# Mutating a nanobody against a Streptomyces dehydratase

The target was a putative pterin-4-alpha-carbinolamine dehydratase from Streptomyces solincola: MGTLAADEVRHRLETMPGWVSDGAGLSKVFRSESFDMSIDFVVAVAELCVEANHHPDLHVRDKRLVTVVFRTRRYGSVTAVDFDLARRVDALFHRMNAI

The starting nanobody was: QVQLVETGGGLVQAGGSLRLSCAASGNVRSIDVGGWYRQAPGKQRELVAAIIRKTFKSYADSVQGRFTISRDNAKNAVYLQMNSLTPEDTAVYFCNAEVFEGNEYFEPVDYWGQGTQVTVSS

Folding the sequences together gives this model.
């Protein structure tokens, strides 16, 4: 299991705007243009994470706010897999807004 | 280095169908986003269809209901089924994909195919 040291986590976050790491895990809040877009985004993230067998918490609040959380495993910190998926989630969101 | 290769273009009569294929080769870790664009002589390149993962699909108004985009994850391929073609569909069609190469910490890179000619005769 490839958990990362605190310094490595801080370093990686420098290139990942809006992602934060805390005791609950690696998370970001995304603001969509509409409720329909929020649902489309949640579905795309779910499809990605089911394929990766690495399931985040997903919250839709206030119609347009989607929170994605890659929870920290017991006794560990965020992993390289968490960061890989976080970058892919960012790319999904970016492309949905550009279309 | 990744390359996108388009196939399936050609000449077809109005009312006919074509299926375009776009396959990615090279050091591909994942392709989560794919698309087809087209450019007719004297016009700007326009988005025809896009697909994100499995379910999210978007189409230009002019092709809605006639064209279908799909994706085969195992083959790193994106397809465009074009039905009920009209002369206004004549253009060079370009495949686009966001590709994650090798290392899990790379930003995705946009790749474009060289284009395939579709010509629809009256």
């Amino acid at each position: 299991m490839g958990t990362l040291a605190a310094d490595e986590v801080r370093h990686r976050l420098e290139t990942m705007p809006g992602w934060v790491s805390d005791g609950a895990g690696l998370s970001k809040v995304f603001r969509s243009e509409s409720f329909d877009m929020s649902i489309d985004f949640v579905v795309a993230v779910a499809e990605l994470c089911v394929e990766a067998n690495h399931h985040p918490d997903l919250h839709v609040r206030d119609k347009r706010l989607v929170t994605v959380v890659f929870r920290t495993r017991r006794y560990g910190s965020v992993t390289a897999v968490d960061f890989d998926l976080a970058r892919r989630v960012d790319a999904l969101f970016h492309r949905m807004n550009a279309i | 280095q990744v390359q996108l290769v388009e196939t399936g273009g050609g000449l077809v009569q109005a009312g006919g169908s074509l299926r375009l294929s776009c396959a990615a080769s090279g050091n591909v870790r994942s392709i989560d986003v794919g698309g087809w664009y087209r450019q007719a002589p004297g016009k700007q390149r326009e988005l025809v269809a896009a697909i994100i993962r499995k379910t999210f699909k978007s189409y230009a108004d002019s092709v809605q209901g006639r064209f279908t985009i799909s994706r085969d994850n195992a083959k790193n391929a994106v397809y465009l089924q074009m039905n009920s073609l009209t002369p206004e569909d004549t253009a060079v069609y370009f495949c686009n994909a966001e590709v994650f190469e090798g290392n899990e910490y790379f930003e995705p890179v946009d790749y474009w195919g060289q284009g395939t000619q579709v010509t629809v005769s009256s």

The site was mostly helical. The target presented an acidic stretch (D40, E47, E51), a hydrophobic patch (V43, A44, L48, A91, L92, M96 and the terminal I99), and three arginines (R87, R88, R95) following D84. Numbering runs sequentially along each chain rather than by an antibody scheme. Nothing here was measured: all structures and outcomes are computed predictions.

## 1. R29N

In the binder's CDR1, R29 formed a salt bridge with target D84 but lay near the similarly charged R88. R29N scored below the starting design. The asparagine found no stable partner, suggesting that the bridge was worth more than any relief from repulsion.

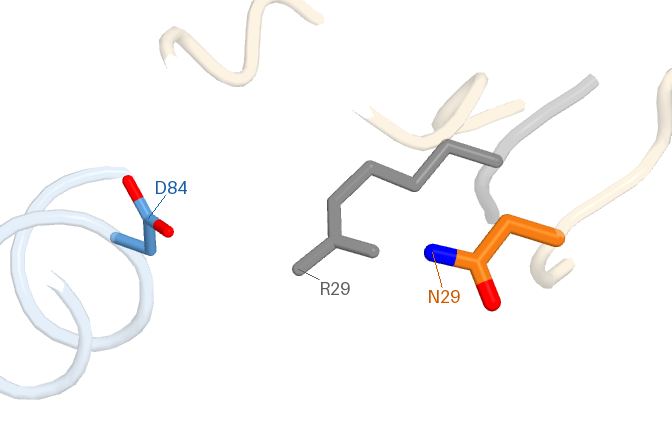
R29N near target D84, with the old side chain gray, the new one orange and the target's residues blue. These views use one predicted model apiece and draw its polar contacts as dashes; the discussion ignores those that don't recur across predictions.

## 2. D32W and E98D

Both mutations altered salt-bridging residues: CDR1's D32 paired with target R88, and CDR3's E98 with target R95. The variant scored far below the start. It could not be placed reliably on the target, and this trial alone could not apportion the blame.

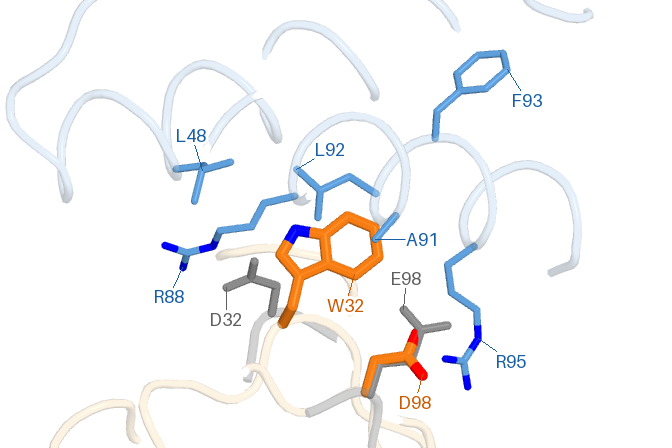
D32W and E98D laid onto the earlier pose, near target R88, L92 and R95.

## 3. F100E

F100 in CDR3 rested against target R88 and A91. With glutamate there, the design scored below the start. E100 still touched R88 but made no salt bridge and lost A91, while binder R29 lost its bridge to D84. The ring probably covered this surface better.

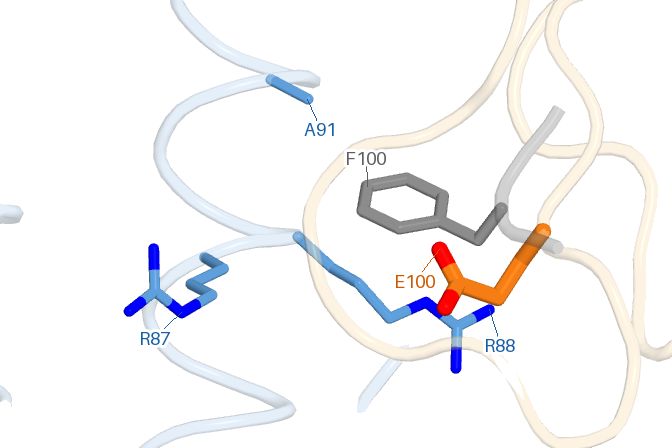
F100E beside target R87, R88 and A91.

## 4. D32W

This time binder D32, the partner of target R88, was mutated alone. The result scored far below the start, again without a reliable pose. D32W was thus sufficient for the damage, presumably through lost charge, added bulk or both.

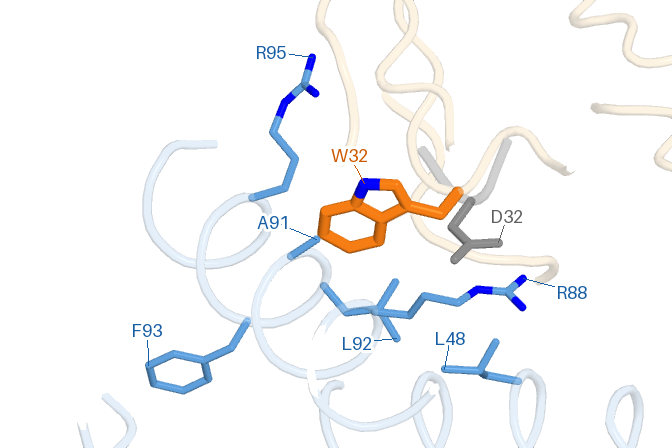
D32W laid onto the earlier pose, among target L48, R88, A91 and L92.

## 5. S58K

S58 in CDR2 only grazed target I99. S58K scored above the start and became the running best. The lysine lay against I99 and hydrogen-bonded to its backbone, while binder A50 and I52 lost contact with that residue. Its longer reach likely helped secure the end of the target chain.

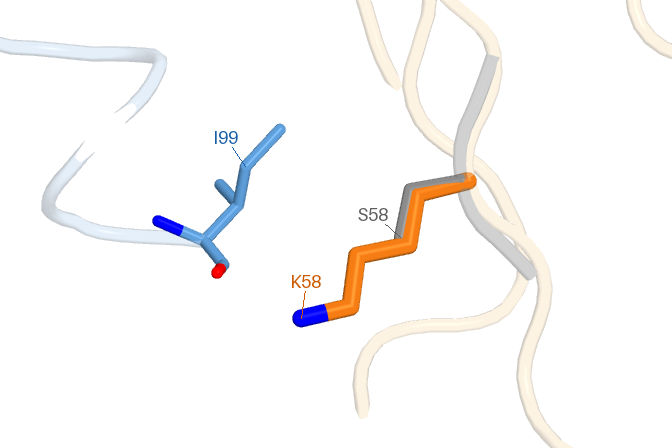
S58K beside target I99.

## 6. V33M and K54M

CDR1's V33 touched target R95, and CDR2's K54 met target E47 through packing and a backbone hydrogen bond. The two methionines scored level with the running best and were not kept. M33 additionally reached target A91 and L92, but binder F100 lost A91, perhaps an even trade. M54 preserved both E47 contacts, which apparently needed no positive charge.

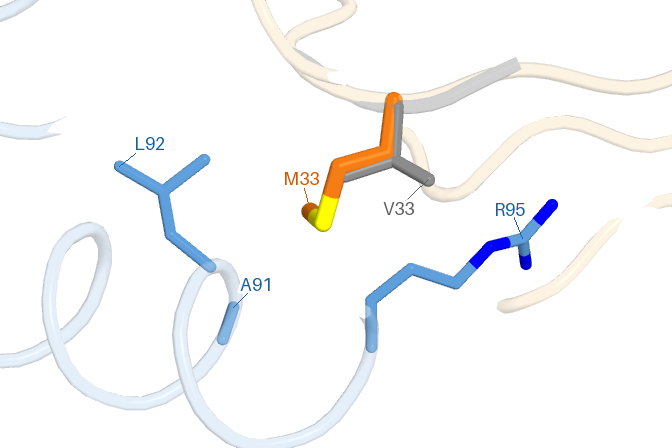
V33M beside target A91, L92 and R95.

## 7. S30Y and Y105W

S30 in CDR1 hydrogen-bonded to target R88, while Y105 in CDR3 just brushed target R87. The pair scored far below the running best. The binder shifted, with Y30 bonding to target E47 and W105 lying against A52, L85 and R88. Binder R29 lost its salt bridge and K54 its backbone bond. The larger rings may have displaced a better arrangement, though their effects were not separated.

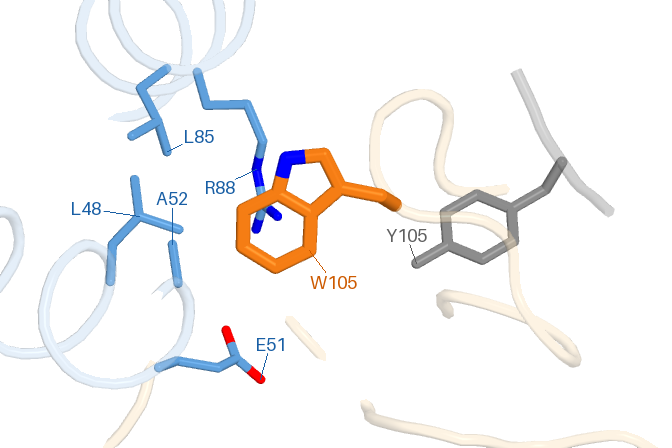
Y105W near target A52, L85 and R88, with the old binder laid onto the new pose.

## 8. V33E and K58L

Binder V33 sat against target R95, and K58 held the backbone of target I99. Mutating both gave a design that scored far below the running best, with no dependable pose. Leucine cannot make lysine's side-chain hydrogen bond, and glutamate may be costly beside the hydrophobic patch, but both explanations remained conjecture.

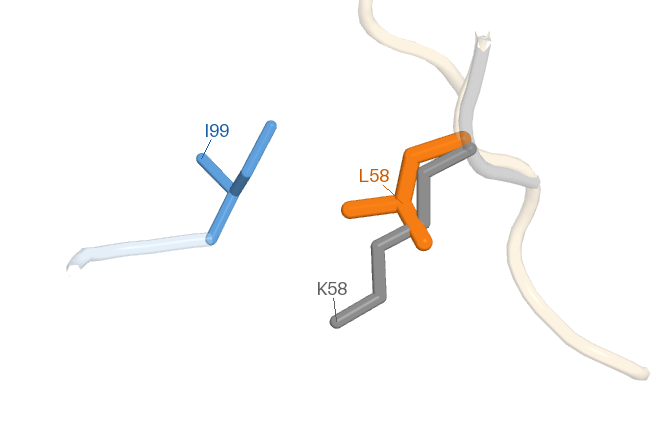
K58L laid onto the earlier pose, beside target I99.

## 9. E98D

Binder E98 lay along target R95 and formed a salt bridge with it. Shortened to aspartate, it scored about the same as the running best, which stayed unchanged. D98 retained both interactions, so either acid seemed able to reach the arginine.

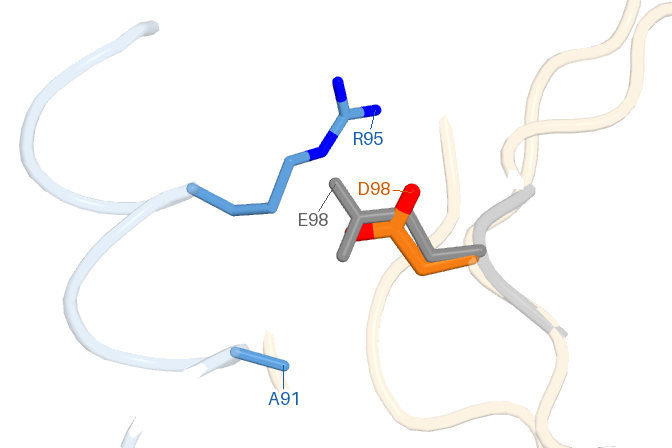
E98D beside target A91 and R95.

## 10. E98D and D110E

Of these two CDR3 acids, E98 bridged to target R95, whereas D110 hardly reached it in the running best. Together the mutations scored above that design, and both were carried forward. D98 and E110 now each formed a salt bridge with R95, although binder R29 lost its own to D84. Since E98D alone had been neutral, the gain probably came from the longer side chain at 110, at least alongside D98.

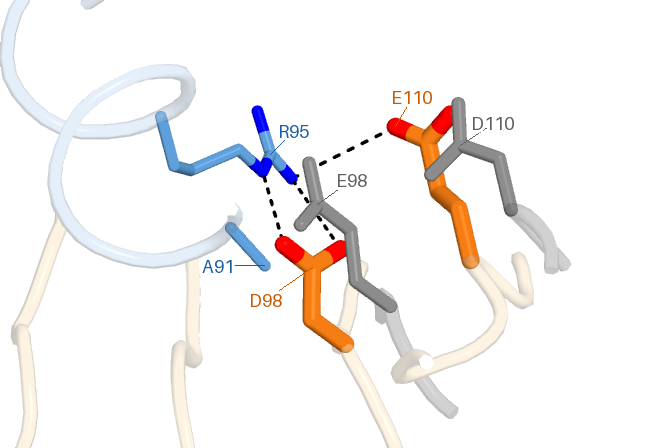
E98D and D110E near target A91 and R95.

## 11. R53H and D98N

CDR2's R53 stretched across target A44, E47, L48 and L92 and paired with E51, while binder D98 paired with R95. This variant scored below the running best. Both salt bridges became hydrogen bonds, and H53 no longer reached A44 or L92. Lost charge at either position, or the reduced packing, could account for the drop.

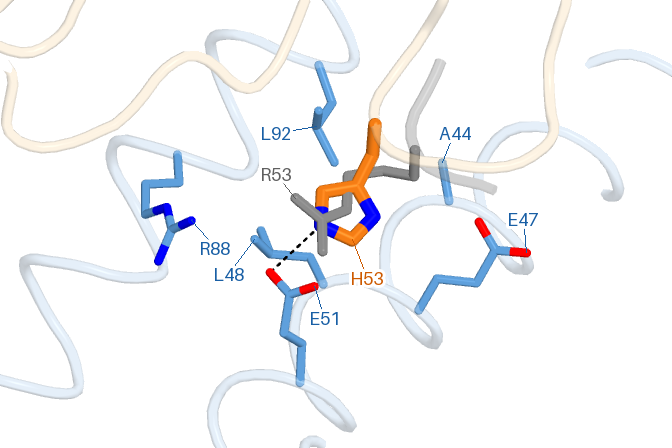
R53H among target A44, E47, L48, E51 and L92.

## 12. E107R

E107 in CDR3 leaned on target R87 and made a salt bridge with it. The charge reversal scored on a par with the running best and was not adopted. R107 had no persistent contact, but binder Y105 gained a backbone hydrogen bond to R87. Either that compensated or the bridge had contributed little.

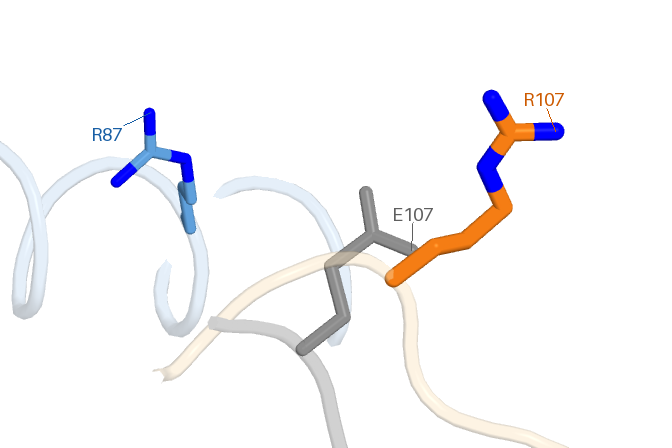
E107R near target R87.

## 13. F106N and P108I

In CDR3, F106 skimmed target D84 and R87, and P108 touched target A91. The double mutation scored above the running best and replaced it. N106 hydrogen-bonded to D84 and made a backbone bond with R87, while I108 covered R88 as well as A91. Better polar pairing and wider packing were both plausible causes, but neither mutation was tested alone.

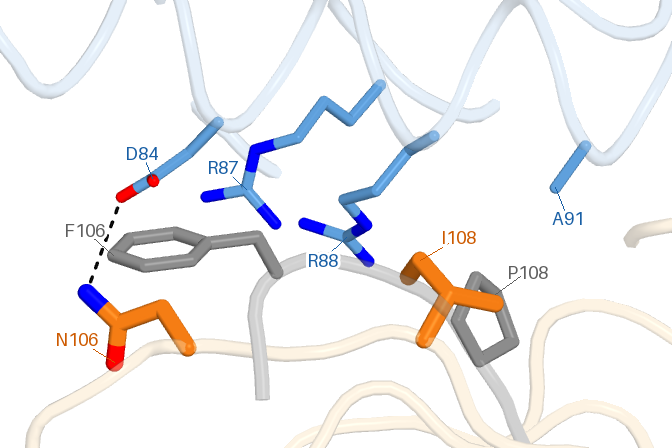
F106N and P108I beside target D84, R87, R88 and A91.

## 14. I52L and D98G

CDR2's I52 nestled against target R95, M96 and I99, and binder D98 bridged to R95. The new design scored below the running best. L52 exchanged I99 for L92, G98 scarcely met R95, and binder N106 lost its backbone bond to R87. Removing the acid may have hurt, but so might leucine's different branching.

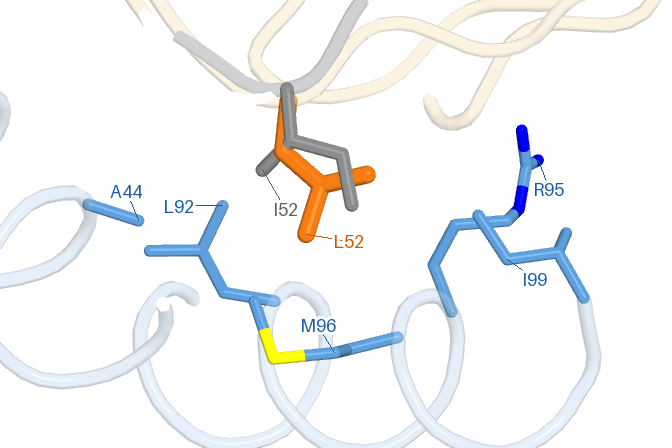
I52L among target L92, R95, M96 and I99.

## 15. D32R

Binder D32 was still paired with target R88. Arginine in its place scored far below the running best and left no trustworthy pose. As with tryptophan, a large residue had replaced a small acid, here probably adding repulsion from R88.

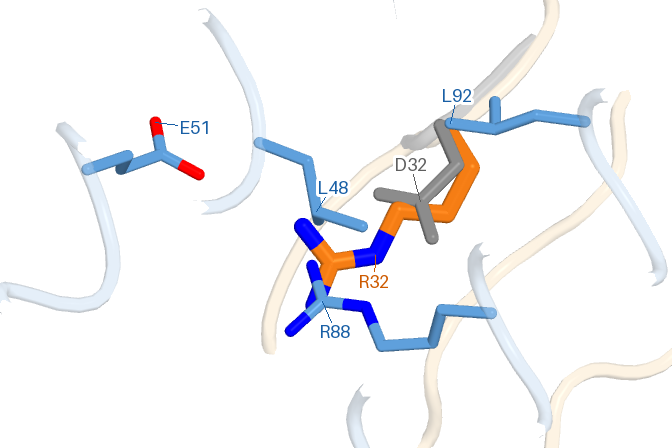
D32R laid onto the earlier pose, near target L48, E51, R88 and L92.

## 16. F100D

By now binder F100 rested on target D84 and R88. F100D scored below the running best. The aspartate gained a salt bridge to R88 but sat close to the negative D84. Since glutamate had also fared worse, the simplest shared explanation was loss of the ring's packing.

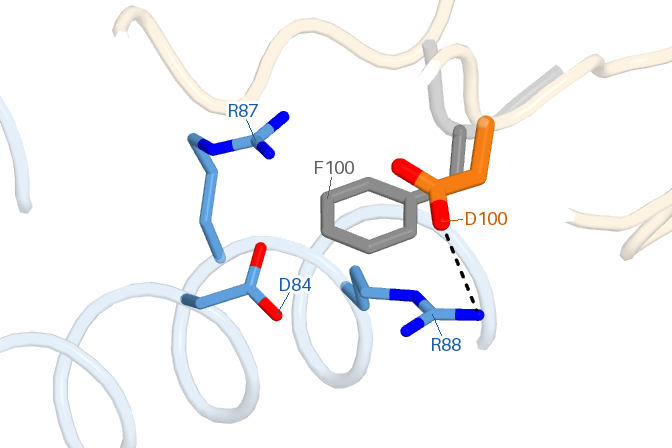
F100D beside target D84, R87 and R88.

## 17. D32V and F56N

Binder D32 bridged to target R88, and CDR2's F56 lay against target D40 and M96. The combination scored far below the running best. The binder adopted a different pose, with V32 on target M96 and N56 on M37. This fitted the other losses of D32, although F56N may have contributed.

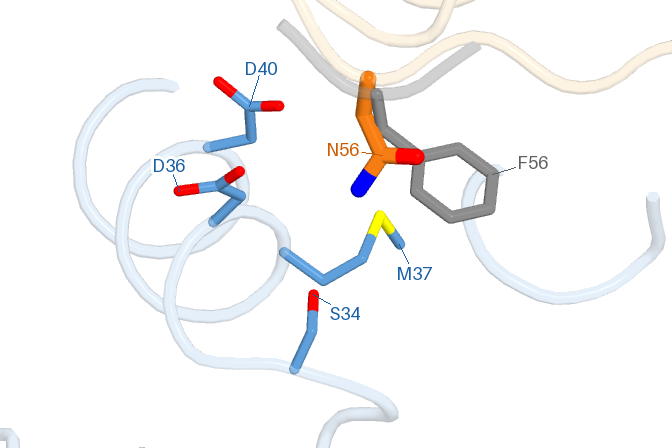
F56N near target S34, D36, M37 and D40, with the old binder laid onto the new pose.

## The final design and the target's preferences

The overall best came from trial 13 and carried S58K, E98D, F106N, P108I and D110E. It scored far above the start, with a confidently predicted interface.

Its sequence was: QVQLVETGGGLVQAGGSLRLSCAASGNVRSIDVGGWYRQAPGKQRELVAAIIRKTFKKYADSVQGRFTISRDNAKNAVYLQMNSLTPEDTAVYFCNADVFEGNEYNEIVEYWGQGTQVTVSS

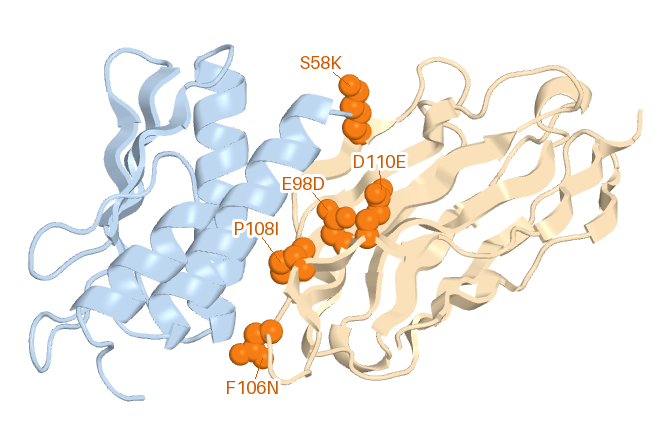
The final complex, with the target pale blue, the binder pale orange and the side chains that differ from the start as orange spheres.

Most clearly, the predictions favored a small acid at binder position 32, facing target R88. They also favored acids at 98 and 110 that could both reach target R95, a lysine at 58 for target I99, and phenylalanine over either acid at 100. A small polar side chain at 106 combined with a branched hydrophobic one at 108 suited the target helix from D84 to A91. In CDR2, the best design retained the long, positive R53 for target E51 and the hydrophobic I52 and F56 around target M96, though these were mutated only alongside other positions.

Charge seemed dispensable at binder positions 54 and 107. The changes to avoid, by these predictions, were replacing D32 with a hydrophobic or positive residue and putting an acid at 100. On the weaker evidence of paired mutations, so were neutralizing 98, adding aromatic bulk at 30 and 105, and combining an acid at 33 with leucine at 58.